Editing a minibinder against tRNA-specific adenosine deaminase

The target is tRNA-specific adenosine deaminase: MHKEFTSKDYYFMELALKQAELAFEEDEVPVGAVLVSPEGEVIAEKRNQMLRLCDPTAHAEILALREGAKKLGNYRLLGCKLYVTLEPCAMCAYAMVLARIEELIYATSDPKTGACGSLYNLLQDSRLNHQVMIRKNLCADKSQAILKKFFQQKR

The starting minibinder is: GRLGLSETDLNFIAKMVLEGEPIPKDLLGRHMPQPKTKAELLALLRAALAEYEDRSPELAAVLREAIAAVEAFPGDSVAEFYAERRR

Predicted starting complex, target first:
């Protein structure tokens, strides 16, 4: 099979993109994240809230991992997949390692701060006790458009 | 729509059926039970086709393909149908 992504992958990324749109409407950097259980069910949908929460670490990924851990009653999120509209930074990448998620899927790369393939790859560092699988470029154009529009308005 | 599912939602559902991917509960909503039998899955797909047949040729085509695939499956278990499709 030549397909890298299933219809389910697109569905989850569309949910993350909707969260990014909500962040855009709230004047937050438009990044969304969706955490999916090993059974393929959505357990968290979050977006950037750094301004709203006055918290520099309130990235979509961090908020999604925290909610997922609470809902599952376990800070280890074994077998979970995280769908994110923008390549995670080093903070969020390492949070995924600590959470022991199975896989990260992201829409567009972040050449300035990306820690999951652009600047470095914390998720695949063999020195760590856990590695996270990565798939990328799922709905990249949609994510890029939202981010470009956001930063053009700030200029 | 009348099922409480949008055209976009139904397009995802039909494609997931063809790919053998169980439909996420979030996509079906809390008012739509997961179909567990062939008959239940066909009822969902046929209801969607009846609503969209004259309104969306693309969705109707995908729905007809999904219905045909489910009809051709000799068993009754949706879980077994999905497993067979994933092969």
């Amino acid at each position: 099979m030549h397909k890298e992504f299933t219809s389910k992958d697109y569905y989850f990324m569309e949910l993350a993109l909707k969260q990014a749109e909500l962040a855009f409407e709230e004047d937050e950097v438009p990044v969304g994240a969706v955490l999916v259980s090993p059974e393929g069910e959505v357990i968290a949908e979050k977006r950037n809230q750094m301004l709203r929460l006055c918290d520099p670490t309130a990235h979509a990924e961090i908020l999604a991992l925290r909610e997922g851990a609470k809902k599952l009653g376990n800070y280890r999120l074994l077998g979970c997949k995280l769908y994110v509209t923008l390549e995670p930074c080093a903070m969020c990448a390492y949070a995924m390692v600590l959470a022991r998620i199975e896989e990260l899927i992201y829409a567009t790369s972040d050449p300035k701060t990306g820690a999951c393939g652009s600047l470095y790859n914390l998720l695949q560092d063999s020195r760590l006790n856990h590695q996270v699988m990565i798939r990328k470029n799922l709905c990249a154009d949609k994510s890029q458009a939202i981010l470009k529009k956001f930063f053009q308005q700030k200029r | 729509g009348r099922l409480g599912l949008s055209e976009t939602d139904l397009n995802f559902i039909a494609k997931m059926v063809l790919e053998g991917e169980p439909i996420p509960k979030d996509l079906l909503g809390r008012h739509m039970p997961q179909p567990k039998t062939k008959a239940e899955l066909l009822a969902l797909l046929r209801a969607a086709l009846a609503e969209y047949e004259d309104r969306s040729p693309e969705l109707a085509a995908v729905l007809r393909e999904a219905i045909a695939a489910v009809e051709a499956f000799p068993g009754d278990s949706v879980a077994e149908f999905y497993a067979e499709r994933r092969r």

Every structure and outcome described here is a computed prediction, and none is a measurement.

1. The first step makes the edit F12Q, and predicted affinity for the target falls sharply relative to the starting design. Binder F12 sits in helix 1, where its ring rests against target Y10 and Y11. With glutamine in its place, the binder has no reliably modelled position on the target. Glutamine is polar and flexible, so it is probably a poor substitute for a flat, nonpolar ring lying against tyrosines. The starting sequence remains the working design.

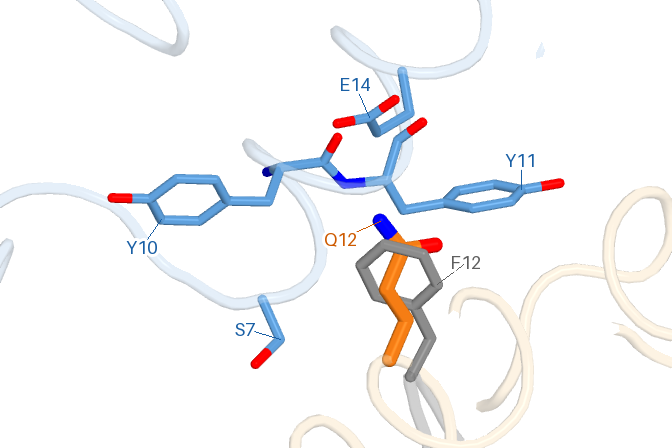
F12Q is shown with the old side chain in gray, the new one in orange, and target S7, Y10, Y11 and E14 in blue. Dashes in these pictures mark polar contacts in a single prediction; the text goes by what most predictions agree on, which may be fewer bonds.

2. The paired loop edits E21D and D26E likely disfavor complex formation. Binder E21 forms a salt bridge with target K8, whereas the shorter D21 only lies against that lysine. Binder D26 hydrogen bonds to target Y11, touches target V42 and sits near the like charge of target E45; of these, the longer E26 keeps just the V42 contact. The binder also shifts on the target. Both edits preserve charge, which suggests that side-chain length matters, but this step cannot divide the loss between them. The pair is not kept.

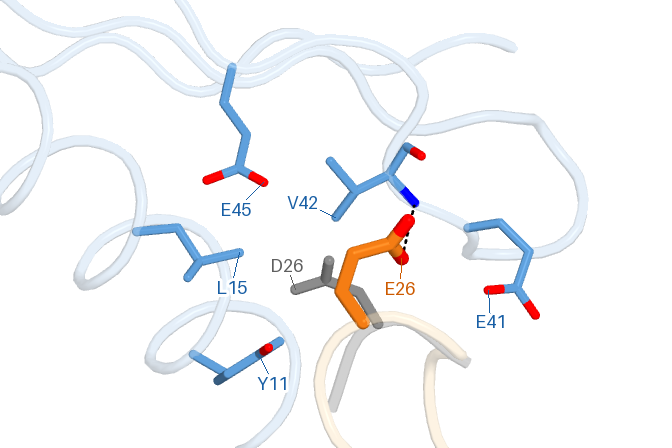
D26E is shown with target Y11, L15, E41, V42 and E45.

3. The M16L variant is expected to lose much of its affinity for the target. Binder M16, one turn along helix 1 from binder F12, nestles against target S7, K8 and Y11. The leucine variant yields no dependable model of the complex. Leucine is also hydrophobic, but it is branched and has less reach, so the site may depend on the long, pliable shape of methionine. M16 stays.

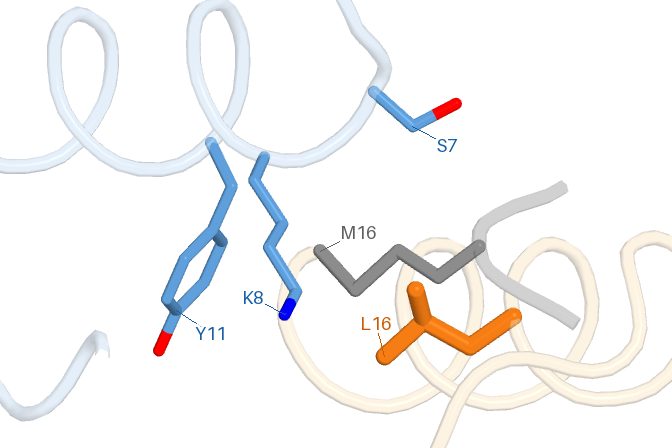
M16L is shown beside target S7, K8 and Y11.

4. Following P24A, computed affinity drops far below that of the working design. Binder P24 lies in the loop after helix 1 and contacts target K8, Y11 and F12. With alanine there, the placement of the binder becomes uncertain. Proline both supplies a nonpolar ring and restricts the backbone, so alanine may remove useful surface while loosening the loop. P24 is retained.

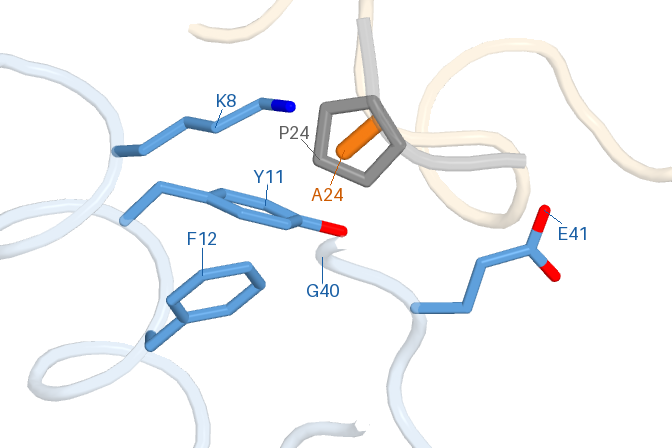
P24A is shown among target K8, Y11, F12, G40 and E41.

5. D26A likely leaves complex formation about as favorable as before. Alanine at this loop position still touches target V42, but it gives up the hydrogen bond to target Y11 and no longer puts a negative charge near target E45. Elsewhere, binder F12 picks up a contact with target E14. One reading is that losing a hydrogen bond and relieving a repulsion roughly cancel. With no clear gain, the working design keeps D26.

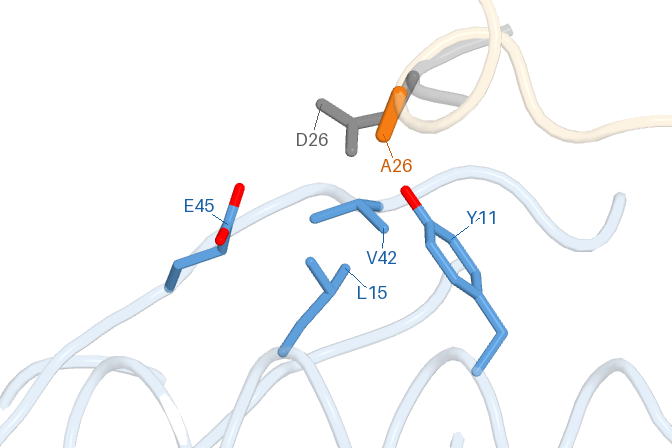
D26A is shown with target Y11, L15, V42 and E45.

6. The variant carrying D26V and L27F is predicted to lose a great deal of affinity. In the working design, both loop residues engage target Y11: D26 hydrogen bonds to it, while L27 leans on it and bonds to it through the backbone. The variant cannot be placed with confidence, so its contacts are unknown. Since alanine is tolerated at position 26, loss of the aspartate alone is an unlikely cause. The branched valine or the larger phenylalanine may crowd the tyrosine, but their effects cannot be separated. Both edits are dropped.

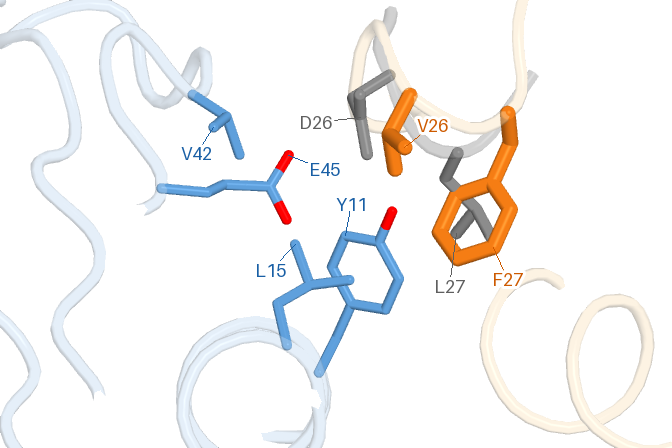
D26V and L27F are overlaid on the earlier design's pose, with target Y11, L15, V42 and E45.

7. Modelled affinity decreases steeply after E21R. The glutamate in the binder loop pairs with the positive charge of target K8, and the arginine variant has no convincing bound arrangement. Reversing the charge probably turns an attraction into a repulsion, and it also puts a bulkier side chain next to the lysine. The working design is unchanged.

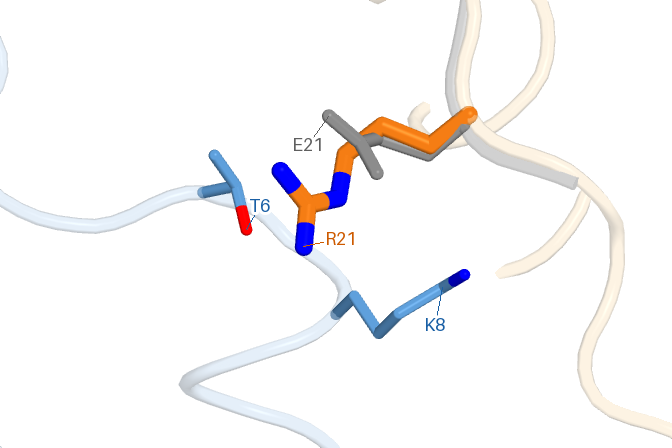
E21R is overlaid on the earlier design's pose, near target T6 and K8.

8. E19Y is predicted to strongly disfavor complex formation. Binder E19, in helix 1, sits against target S7 and hydrogen bonds to both its side chain and its backbone. No trustworthy complex emerges with tyrosine. A carboxylate is well shaped to accept hydrogen bonds from a serine hydroxyl and the neighboring backbone, a geometry that a large phenol ring probably cannot reproduce. E19 stays.

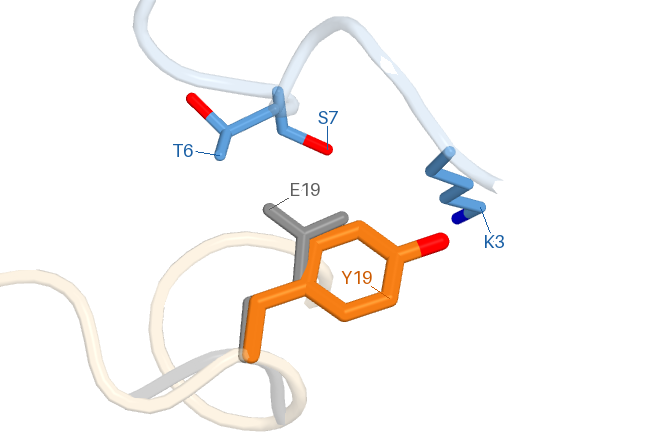
E19Y is overlaid on the earlier design's pose, beside target K3, T6 and S7.

9. The M32R variant is expected to gain affinity for the target. Binder position 32 lies in a loop, and neither methionine nor arginine makes a lasting contact with the target, so the contacts do not explain the gain. An indirect effect on loop shape or overall charge is possible. M32R is carried forward into the working design.

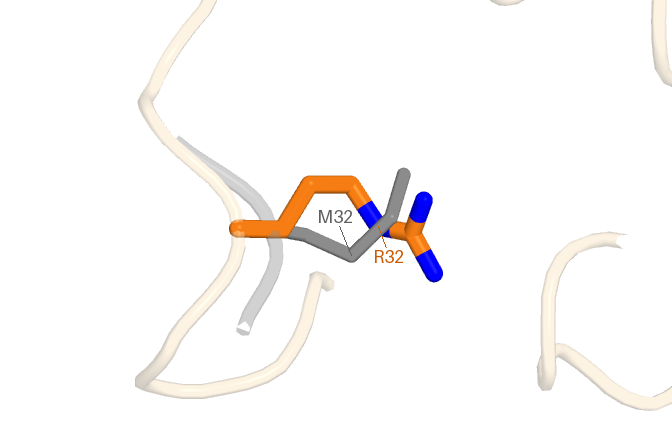
M32R is shown with no target residue close enough to draw.

10. With M16A, predicted affinity falls far below that of the new working design. The methionine still spans target S7, K8 and Y11 before the edit, and afterward the binder finds no well-defined seat. Alanine offers only a methyl group and would probably leave that space unfilled. Together with the leucine result in step 3, this suggests that being nonpolar is not enough here and that reach and shape count too. The edit is discarded.

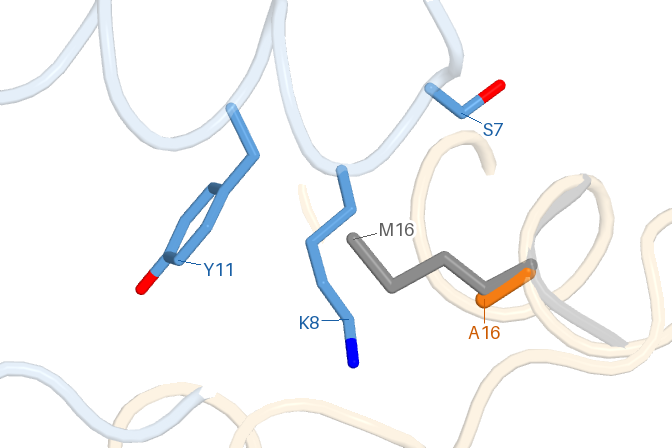
M16A is overlaid on the earlier design's pose, with target S7, K8 and Y11.

11. E21D, this time on its own, likely favors complex formation. As in step 2, the loop residue trades its salt bridge with target K8 for a simple contact, a change that does not by itself explain an improvement. Aspartate may keep a helpful negative charge near the lysine with a less mobile side chain, which would also fit the poor result for arginine. The loss in step 2 now seems more likely to involve D26E, although that earlier variant also lacks M32R. E21D joins the working design.

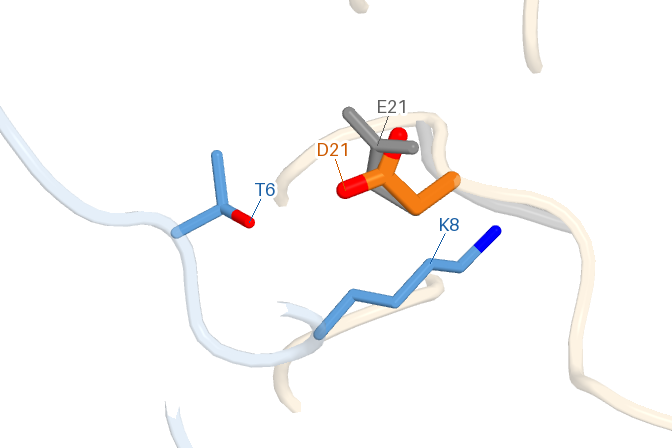
E21D is shown near target T6 and K8.

12. The F12A variant is predicted to suffer a large loss of affinity. The edit removes the ring that binder helix 1 lays against target Y10 and Y11, and the resulting complex is too uncertain to interpret. Alanine suits helices and adds no polar group, so the missing ring is a plausible common cause for this result and that of glutamine in step 1. Binder F12 is kept.

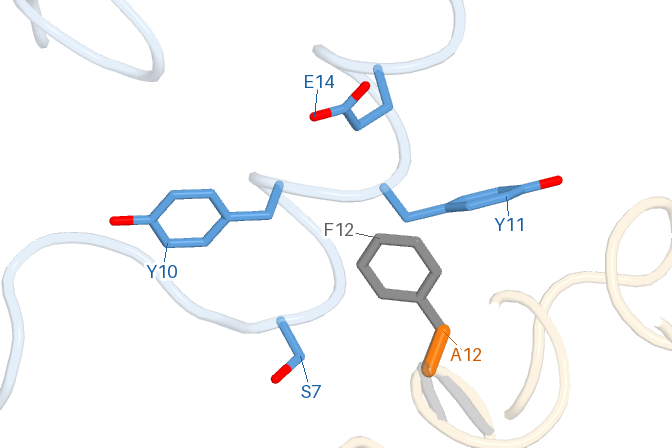
F12A is overlaid on the earlier design's pose, with target S7, Y10, Y11 and E14.

13. Computed affinity following F12L decreases greatly against the working design. Leucine preserves much more nonpolar bulk than alanine, yet it too leaves the binder without a reliable position, whereas phenylalanine sits against target Y10 and Y11. Taken together, the glutamine, alanine and leucine results suggest that these tyrosines need the size and flat face of an aromatic partner. The phenylalanine stays.

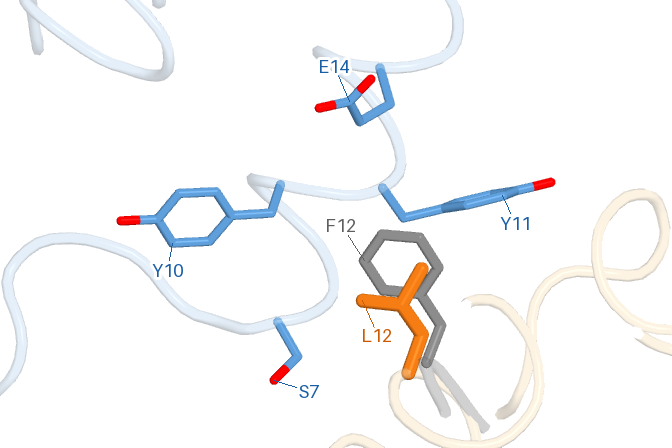
F12L is shown beside target S7, Y10, Y11 and E14.

14. D54G likely has little effect on complex formation. Binder position 54 is in a loop and has no persistent contact with the target as either aspartate or glycine. Removing a charge and freeing the backbone there appears to matter little to the interface. The edit is not adopted.

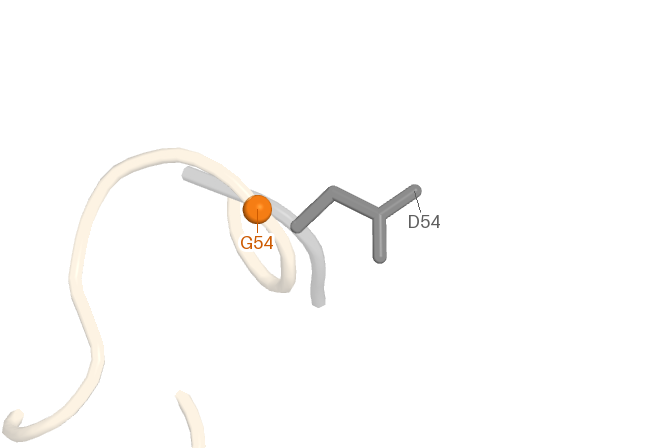
D54G is shown with no target residue near enough to appear.

15. The variant combining D26T and R85I is expected to gain affinity. In the model of the current working design, binder D26 no longer shows its earlier contacts with target Y11 and V42 and merely sits near the like charge of target E45. T26 hydrogen bonds to Y11 through both backbone and side chain, rests against V42, and brings no charge toward E45. Binder position 85, in helix 4, makes no sustained target contact before or after. Threonine, with a hydroxyl for the tyrosine and a methyl for the valine, offers a plausible explanation, but neither edit is tested alone, so the gain belongs to the pair. Both enter the working design.

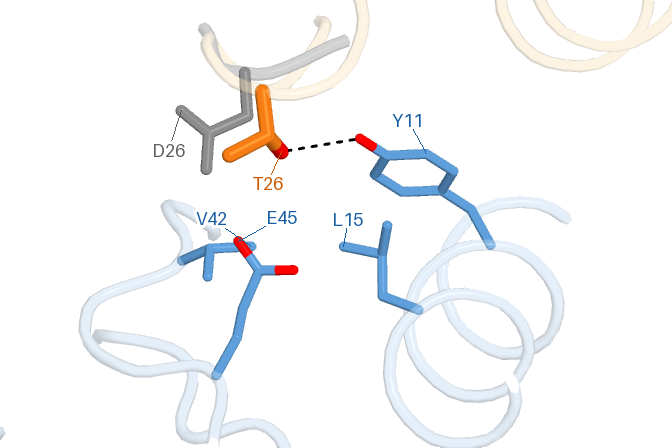
D26T is shown with target Y11, L15, V42 and E45.

16. After D54G and V78A together, modelled affinity stays near that of the working design. Neither binder position, 54 in its loop or 78 in helix 4, engages the target consistently with the old or the new residue. Trimming these side chains seems to be tolerated without helping, and the working design keeps D54 and V78.

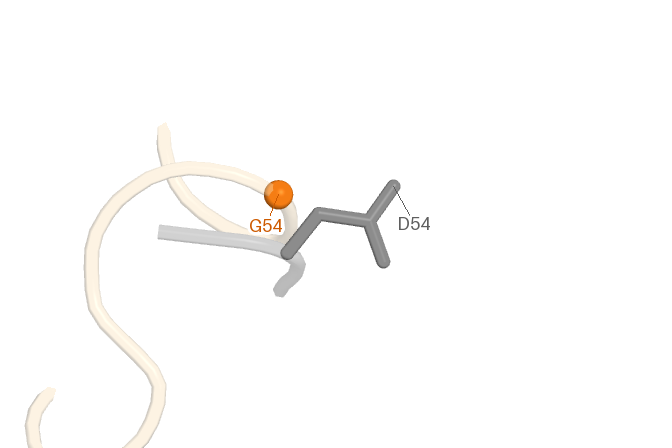
D54G, one edit of this pair, is shown with no target residue close enough to draw.

17. D54G alone, now in the design containing T26 and I85, likely leaves complex formation essentially unchanged. Again neither aspartate nor glycine holds a contact with the target. The agreement with steps 14 and 16 suggests that the interface is indifferent to this exchange, and it is not carried forward.

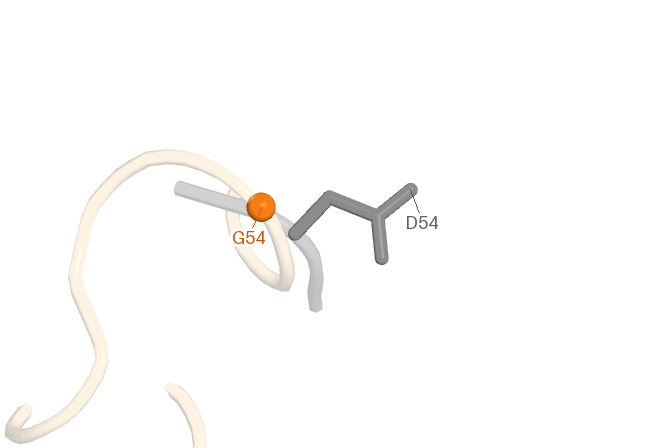
D54G is shown without any nearby target residue to draw.

The best design overall is the working design from step 15, which carries E21D, D26T, M32R and R85I. It is predicted to bind far better than the starting design, and its interface is modelled with confidence.

Its sequence is: GRLGLSETDLNFIAKMVLEGDPIPKTLLGRHRPQPKTKAELLALLRAALAEYEDRSPELAAVLREAIAAVEAFPGDSVAEFYAEIRR

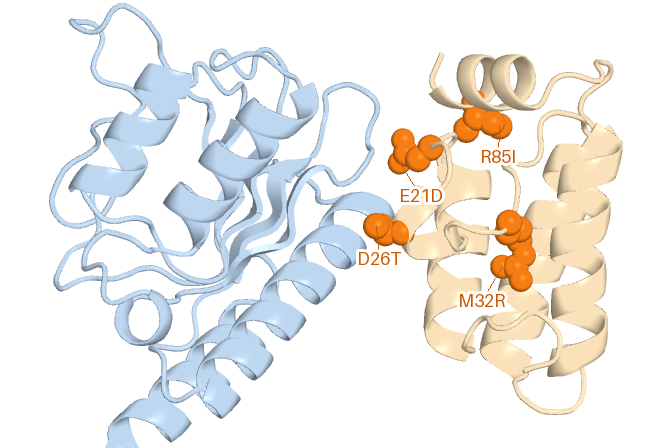
The whole final complex is shown with the target in pale blue, the binder in pale orange, and the side chains that differ from the start as orange spheres.

The predictions favor a binder that uses helix 1 and the following loop to cover the target helix bearing S7, K8, Y10 and Y11. In binder helix 1, they favor an aromatic ring at position 12 against target Y10 and Y11, a long, flexible methionine at 16 against target S7, K8 and Y11, and a glutamate at 19 to hydrogen bond with target S7.

In the binder loop, they favor an acidic residue at 21 beside target K8, preferably aspartate, and proline at 24 against target K8, Y11 and F12. Position 26 tolerates alanine, but the best design has threonine, a small, neutral side chain that can bond to target Y11 while touching target V42. The backbones of binder P22, K25 and L27 add hydrogen bonds to target K8, E41 and Y11, respectively, so the shape of this loop is probably worth preserving. Binder R32 helps for reasons the contacts do not reveal, and the separate contribution of I85 is unknown.

The predictions argue against replacing the ring at binder position 12 with a smaller or nonaromatic side chain, shortening or branching residue 16, placing tyrosine at 19, reversing the charge at 21, or exchanging the proline at 24 for alanine. Glutamate at 26 and the combination of V26 with F27 also warrant caution, although the evidence for each comes only from paired edits.